Changing an antibody against a bacterial cytoplasmic protein

The target was a cytoplasmic protein from bacteria, possibly a single domain of it: MGIKELLPIGSVVLLEGGEKKLMIFGIKQTADDVEYDYIGVIYPEGNLGNDQGQFFFQHEDIKEVIFKGYEDDERENFIGRLADFYAKQG

The starting antibody Fv, numbered sequentially along each chain, was: VH: QVQLQESGPGLVKPSETLSLTCTVSGGSIRYYFWSWVRQPPGKGLEWIGYIFYSGITYYNPSLKSRLTISVDMSKSQFSLTLSSATAADTAVYYCARIMLEDGGFALDYWGQGTLVTVSS VL: DIVMTQSPLSLPVTPGEPASISCRSSQSLVSSSGFTFLAWYLQKPGQSPQLLIYLASNRFSGVPDRFSGSGSGTDFTLKISRVEAEDVGVYYCMQALRLPETFGQGTRLEIK

A model of the two together, with the target as the first chain:
Amino acid sequence: MGIKELLPIGSVVLLEGGEKKLMIFGIKQTADDVEYDYIGVIYPEGNLGNDQGQFFFQHEDIKEVIFKGYEDDERENFIGRLADFYAKQG
Amino acid sequence: QVQLQESGPGLVKPSETLSLTCTVSGGSIRYYFWSWVRQPPGKGLEWIGYIFYSGITYYNPSLKSRLTISVDMSKSQFSLTLSSATAADTAVYYCARIMLEDGGFALDYWGQGTLVTVSS
Amino acid sequence: DIVMTQSPLSLPVTPGEPASISCRSSQSLVSSSGFTFLAWYLQKPGQSPQLLIYLASNRFSGVPDRFSGSGSGTDFTLKISRVEAEDVGVYYCMQALRLPETFGQGTRLEIK
């Protein structure tokens, strides 16, 4: 999946096998030497404030996009720079 | 009805690796945190660690240097290995699911438990 | 590590009478977002633990309404309004605010 096809932060999704919605608040996050497409929090509660309330997942884990997050020129410029970074990493 | 069942050898020799598998049925292994908890005979409960189905792990620091938790989504299983076993690792081992309803982060479904004895 | 301290450790009760179990944490269990990460479990003889209460006061599905949880910050109470024979076992509190997650040492409830 290309970097430019990633969902914008603020998107609300439902994952396979889950009934609780997540809101995406980060993309291309590395944890335990694995890169994940997204990091999210549960919706509507958001940041629970405990140590483990953040959810790392891949785009293929998404069953449904409930709401696509806000997009503007600033976001488009950012995702373009990120795509360039990954293209140079090989 | 999500169901969890522990499996693995009930006897482990000292210095060898303790290895257990939890099989999840009646529901999806996806999306949830999956936990291991142990209870030495006649004693209280100790949290070992958990894994989000995507592979992210969280370990009890007291065990972290010897501990690996992994998930195999194709088999609907998650596993525990604890290297360099000692008599202190003798316990009933439970697998359990962490619920996310209301942001609760509590262990809503538990396996039946399996006793692992570390002895010569 | 957050230390969870329960009292009493042994609680003999007469059937039909109320019971109260205390749990104290070494630091507040209230998150920066206002959630209180305290749960109560019952382990009946020969069985796995079962969830009773989550987020300090929320009764888990299927748990009889004679069970209730209360408390704030560092002091928590599990109450049973009228103890029944099936309530015998060891009660554990657990915190899930900070890793490692930790349990209290248990309160054994017995029928006298």

All structures and binding effects described here were predicted by computation, and none was measured.

Round 1. Heavy-chain Y32R, in CDR-H1, was predicted to be harmless. The tyrosine had only grazed target G17, and the arginine only grazed target E19. Opposite charges were close but formed no salt bridge, which suggests that this position was too peripheral to matter much. The starting design remained the current lead.

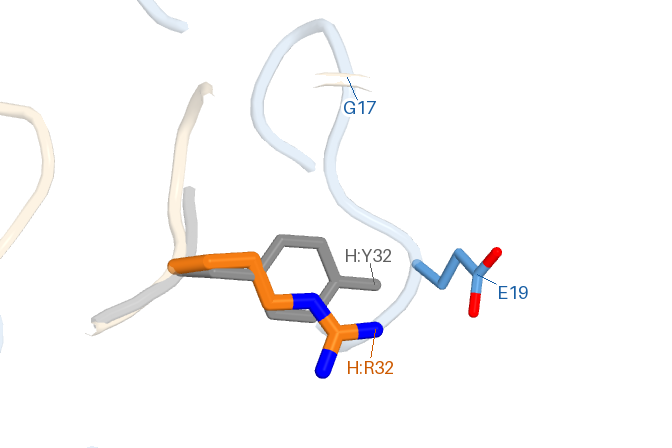
Heavy-chain Y32R beside target G17 and E19, with the old side chain in gray, the new one in orange and target residues in blue. Each close-up shows one of several predicted models, with close polar atoms joined by dashes; the text follows the consensus of the predictions, so the two can differ.

Round 2. With heavy-chain F105D, in CDR-H3, computed binding went down. The phenylalanine had rested against target L48, Q52, G53 and F55, whereas the aspartate offered only a hydrogen bond to target N50. Light-chain E101 also lost its hydrogen bond to target Q52. A small charged group was probably a poor substitute for a ring covering nonpolar surface, and F105 was kept.

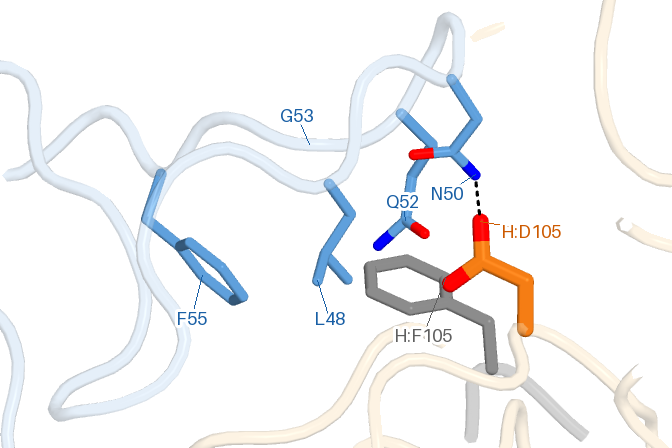
Heavy-chain F105D with target L48, N50, Q52, G53 and F55.

Round 3. Heavy-chain L100W, also in CDR-H3, was predicted to bind more tightly. Leucine had reached only target F55, but tryptophan also met target K20, L22 and I42. Its broad ring seems to have filled a largely hydrophobic patch that leucine could not span. Nearby, heavy-chain Y31 gained a hydrogen bond to the backbone of target E19, and heavy-chain D102 was no longer close to the like charge of target E45. This design became the current lead.

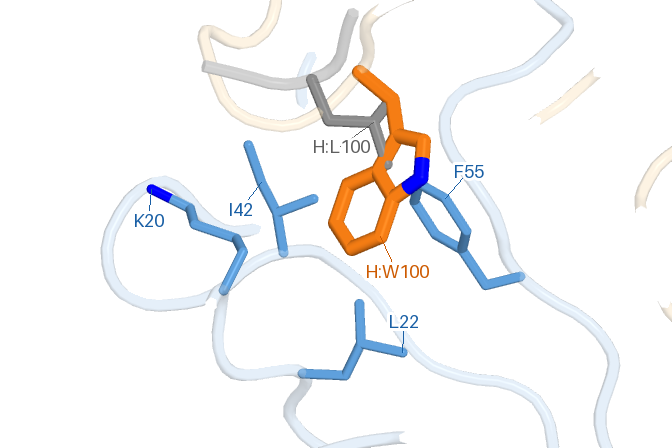
Heavy-chain L100W with target K20, L22, I42 and F55.

Round 4. Heavy-chain F33P+Y50N with light-chain S31D+L97I left computed binding about level. On the heavy chain, P33 gave up the contact with target F55, while N50 hydrogen-bonded to target Q52 where tyrosine had leaned on it. On the light chain, D31 bonded to the backbone of target G49 instead of L48, and I97 preserved leucine's contacts with target N50 and D51. Gains and losses may have cancelled, and none of the changes was kept.

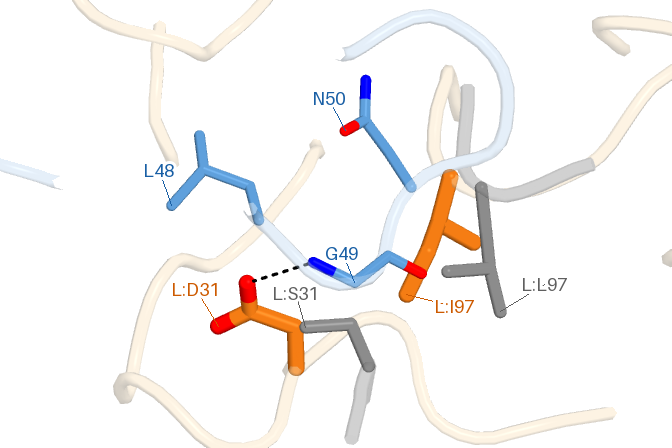
Light-chain L97I and S31D with target L48, G49 and N50.

Round 5. The predicted effect of light-chain F35Y, in CDR-L1, was neutral. The ring stayed against target L48 but lost touch with target E45, and the added hydroxyl found no hydrogen-bond partner on the target. Either aromatic residue appeared adequate here, so the current lead stood.

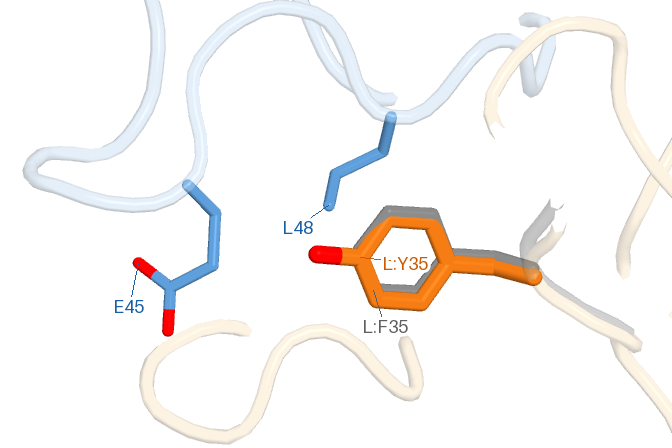
Light-chain F35Y with target E45 and L48.

Round 6. Heavy-chain E101D+G103S+F105L with light-chain L97K was predicted to be very harmful. In CDR-H3, D101 lost glutamate's packing and backbone hydrogen bond with target K20, S103 hardly reached the target, and L105 retained only target Q52 from the ring's former partners. Light-chain K97 kept the backbone bond to target D51 but left target N50. The lost ring echoed round 2, although the blame could not be assigned to one change. The set was dropped.

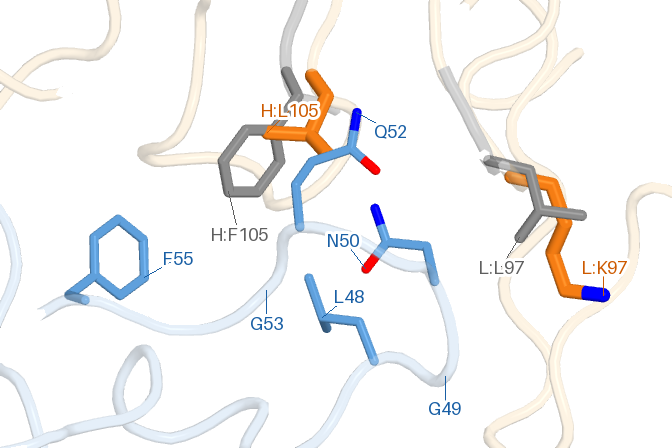
Heavy-chain F105L and light-chain L97K with target L48, G49, N50, Q52, G53 and F55.

Round 7. Heavy-chain Y53L+S54R, in CDR-H2, made no real difference to computed binding. Leucine kept tyrosine's contact with target D61 and added target F57. Arginine traded serine's hydrogen bond to the backbone of target F56 for salt bridges with target E60 and D61, on a helix. Exposed salt bridges often yield little because water already satisfies both partners, and heavy-chain T57 also lost its bond to target D32. The current lead was unchanged.

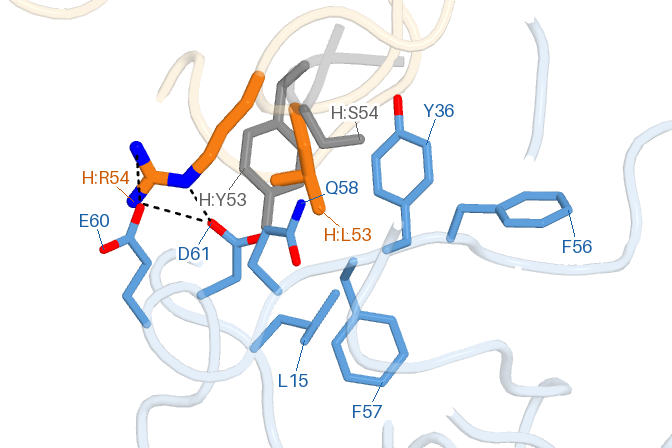
Heavy-chain S54R and Y53L with target residues including F56, F57, E60 and D61.

Round 8. Heavy-chain Y53L+G55D+G103L with light-chain E101K was more likely to bind, by the model. Heavy-chain L53 again reached target F57, and D55 hydrogen-bonded to target Y36, which glycine had only brushed. Heavy-chain L103 settled against target I42, E45 and L48, while the neighbouring F105 gained target I42 and N50. Light-chain K101 bonded to target Q52 as glutamate had. Filling the space beside the glycines plausibly outweighed several hydrogen bonds lost from CDR-H2, but no change was tested alone. All four were carried into the current lead.

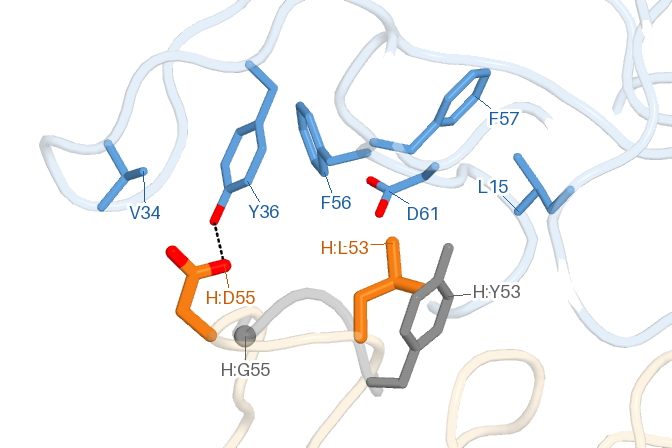
Heavy-chain Y53L and G55D with target residues including Y36, F56, F57 and D61.

Round 9. Computed binding held steady with heavy-chain I56L and light-chain K101S. Leucine lay against target Y36 and F56 just as isoleucine had. Serine lost lysine's hydrogen bond to target Q52, probably because it was too short, which suggests that this bond contributed little. Neither change was adopted.

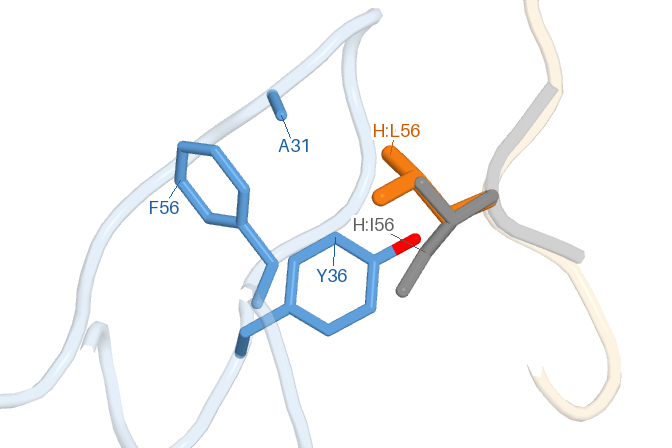
Heavy-chain I56L with target A31, Y36 and F56.

Round 10. Heavy-chain L103D with light-chain S33Y+F37S+R98H was much less likely to bind, by the model. The variant could not be placed reliably on the target, so its new contacts were unknown. Previously, heavy-chain L103 and light-chain S33 and F37 had all touched target L48, and light-chain R98 had formed a salt bridge with target D51. Stripping nonpolar cover from target L48 and putting an acid near target E45 were both plausible causes. The current lead was retained.

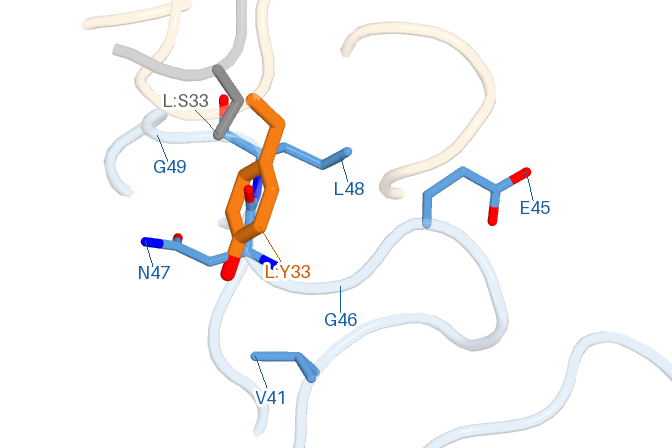
Light-chain S33Y, with the variant laid onto the earlier design's pose, near target V41, E45, G46, N47, L48 and G49.

Round 11. Light-chain S33A, in CDR-L1, was predicted to be harmless. Without the hydroxyl, the hydrogen bond to the backbone of target N47 disappeared, but alanine still touched target L48. The bond seemed dispensable, perhaps because water could serve the target backbone equally well. Serine stayed in the current lead.

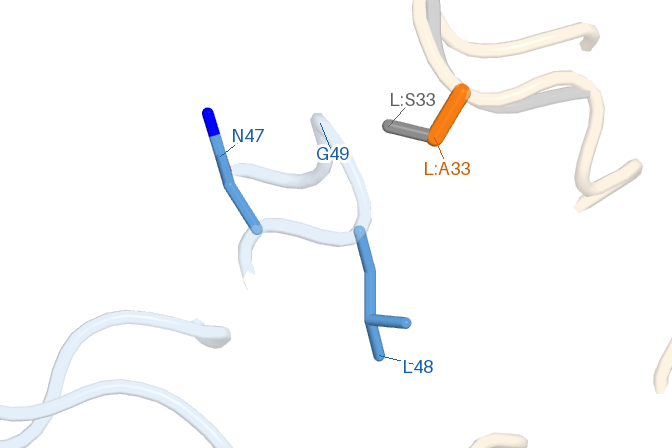
Light-chain S33A with target N47, L48 and G49.

Round 12. Heavy-chain L103F was predicted to bind more weakly. Phenylalanine met the same target residues as leucine, namely I42, E45 and L48, but its neighbours suffered. Heavy-chain F105 lost target I42, and light-chain F37 lost target L48. The larger, rigid ring probably crowded a space that leucine already filled, so leucine was kept.

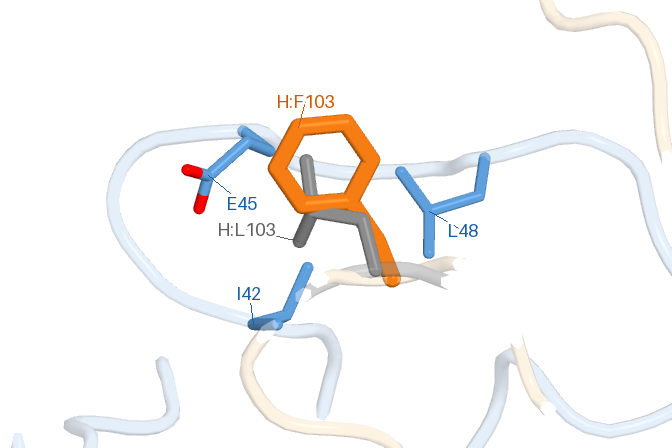
Heavy-chain L103F with target I42, E45 and L48.

Round 13. For heavy-chain S54R+I56N, the predicted effect was positive. Serine at 54 no longer had a stable partner, and arginine brought salt bridges to target E60 and D61. Asparagine maintained isoleucine's packing against target Y36 and F56 and added a hydrogen bond from its own backbone to target Y36. Heavy-chain F33 also gained contact with target Q52. Because the same salt bridges had brought no net gain in round 7, they could not simply be given the credit. Both changes entered the current lead.

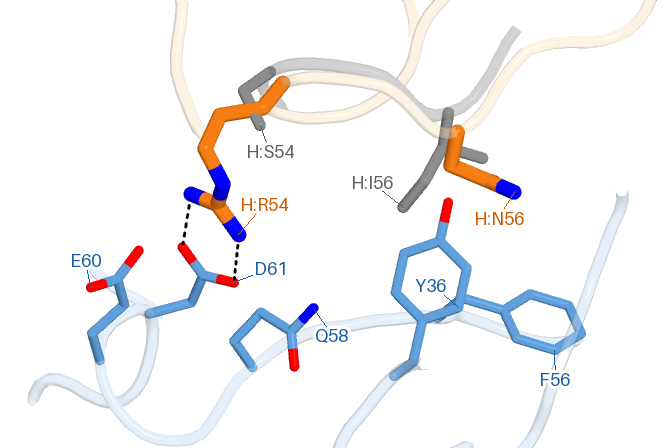
Heavy-chain I56N and S54R with target Y36, F56, Q58, E60 and D61.

Round 14. Computed binding fell sharply with heavy-chain R54S+W100L and light-chain S33N+R98T. Heavy-chain S54 lost the salt bridges, and L100 withdrew from target K20, L22 and I42, keeping only F55. Light-chain N33 reproduced serine's contacts, but T98 lost arginine's salt bridge to target D51 and its hydrogen bond to the backbone of target G49. Round 3 made the missing tryptophan a likely contributor, although the lost arginines may have added to the damage. Nothing was carried forward.

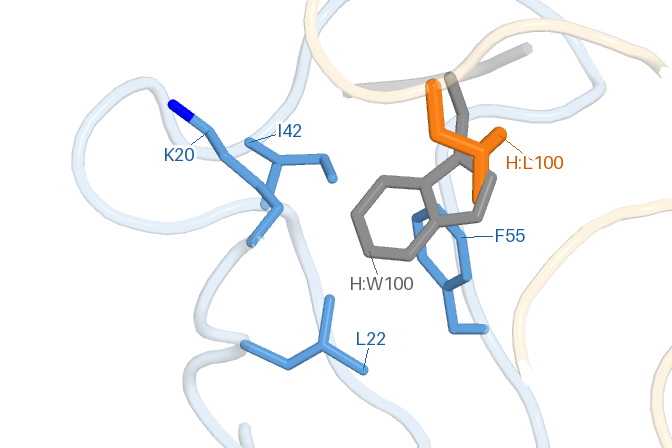
Heavy-chain W100L with target K20, L22, I42 and F55.

Round 15. Heavy-chain F33L with light-chain L97Y was predicted to bind far more weakly. Heavy-chain L33 kept target F55 but lost target Q52. Light-chain Y97 still touched target N50, yet its backbone no longer bonded to that of target D51. Heavy-chain Y31 also lost its bonds to the backbone of target E19 and K20, hinting at a shift of the whole antibody. Since round 4 had tolerated proline at heavy-chain 33, the bulky tyrosine was the likelier cause, though it was not isolated. The current lead stood.

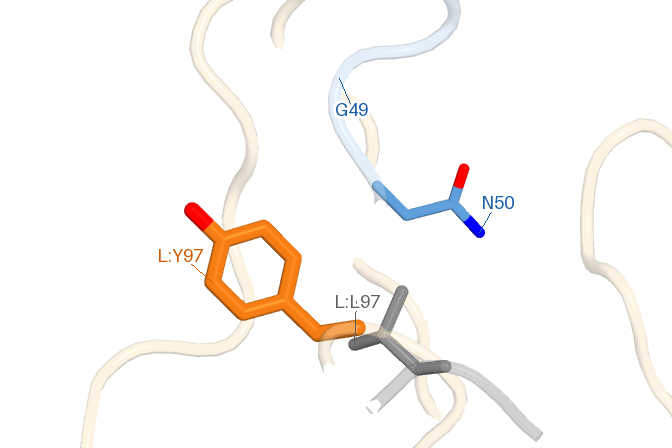
Light-chain L97Y with target G49 and N50.

Round 16. The predicted effect of heavy-chain F33V with light-chain R98E was strongly negative. Valine scarcely reached target Q52 and F55, where the ring had rested. Glutamate remained against target D51, replacing a salt bridge with a meeting of like charges, and the bond to the backbone of target G49 was lost. Heavy-chain Y31 again lost its hydrogen bonds to the target backbone. Repulsion was a reasonable explanation, but the valine could not be excluded. Both changes were discarded.

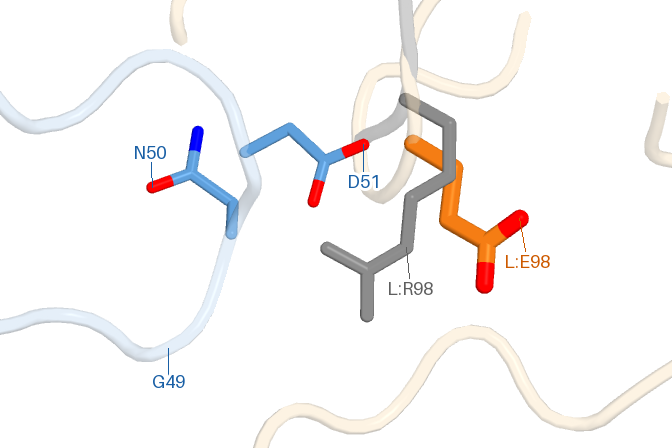
Light-chain R98E with target G49, N50 and D51.

Round 17. Heavy-chain I98L, in CDR-H3, neither raised nor lowered computed binding appreciably. Isoleucine had pressed against target Q52, while leucine only skimmed it. Heavy-chain F33 also left that glutamine as light-chain L99 moved against it, so the surrounding residues may have compensated. Isoleucine was retained.

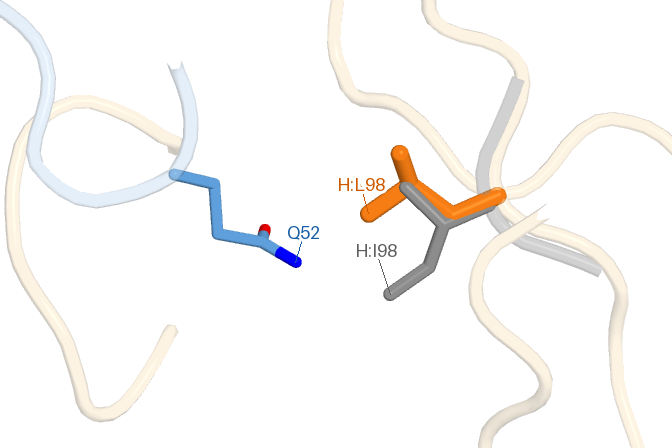
Heavy-chain I98L with target Q52.

Round 18. Heavy-chain R54S+I98V was predicted to be harmless. Serine gave up the salt bridges to target E60 and D61, and valine made only faint contact with target Q52, while heavy-chain D55 gained a backbone hydrogen bond to target Y36. Together with round 7, this suggested that the salt bridges were optional and that I56N may have mattered more in round 13. The current lead did not change.

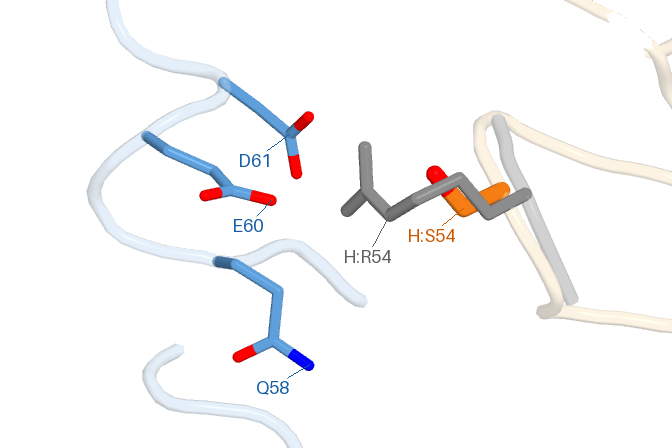
Heavy-chain R54S with target Q58, E60 and D61.

The best design overall came from round 13 and carried heavy-chain Y53L+S54R+G55D+I56N+L100W+G103L with light-chain E101K. It was predicted to bind far more tightly than the starting antibody, with a confidently modelled interface.

Its sequence was: VH: QVQLQESGPGLVKPSETLSLTCTVSGGSIRYYFWSWVRQPPGKGLEWIGYIFLRDNTYYNPSLKSRLTISVDMSKSQFSLTLSSATAADTAVYYCARIMWEDLGFALDYWGQGTLVTVSS VL: DIVMTQSPLSLPVTPGEPASISCRSSQSLVSSSGFTFLAWYLQKPGQSPQLLIYLASNRFSGVPDRFSGSGSGTDFTLKISRVEAEDVGVYYCMQALRLPKTFGQGTRLEIK

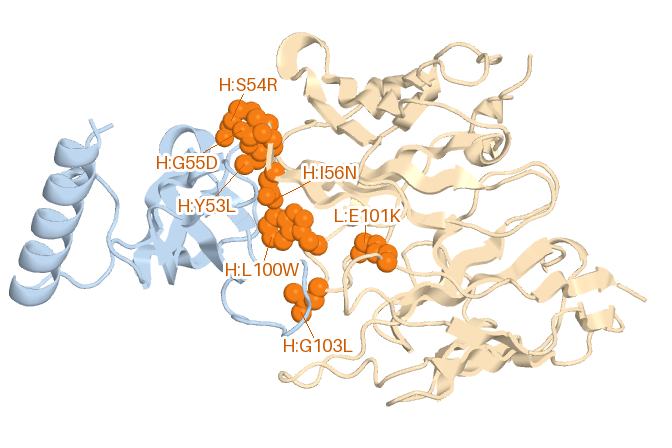
The whole final complex, with the target in pale blue, the antibody in pale orange and the side chains that differ from the start as orange spheres.

Against this target, the predictions favored well-fitted hydrophobic side chains in CDR-H3, covering target L22, I42, L48 and F55. The clearest preferences, each supported by a single change, were for tryptophan over leucine at heavy-chain 100, phenylalanine over aspartate at 105, and leucine over phenylalanine at 103. In CDR-H2, they favored a combination of leucine at 53 against target F57 with aspartate at 55 and asparagine at 56 beside target Y36, although these were only tested in groups.

On the light chain, the predictions favored nonpolar cover for target L48, leucine or isoleucine at 97, and arginine at 98 facing target D51. Every variant that replaced this arginine fared much worse in the model, though always alongside other changes. The salt bridges from heavy-chain 54 and the hydrogen bonds from light-chain 33 and 101 appeared expendable. The changes to avoid were those that shrank or charged the hydrophobic core of CDR-H3, added bulk at heavy-chain 103 beyond leucine or probably at light-chain 97, or placed an acid against target D51.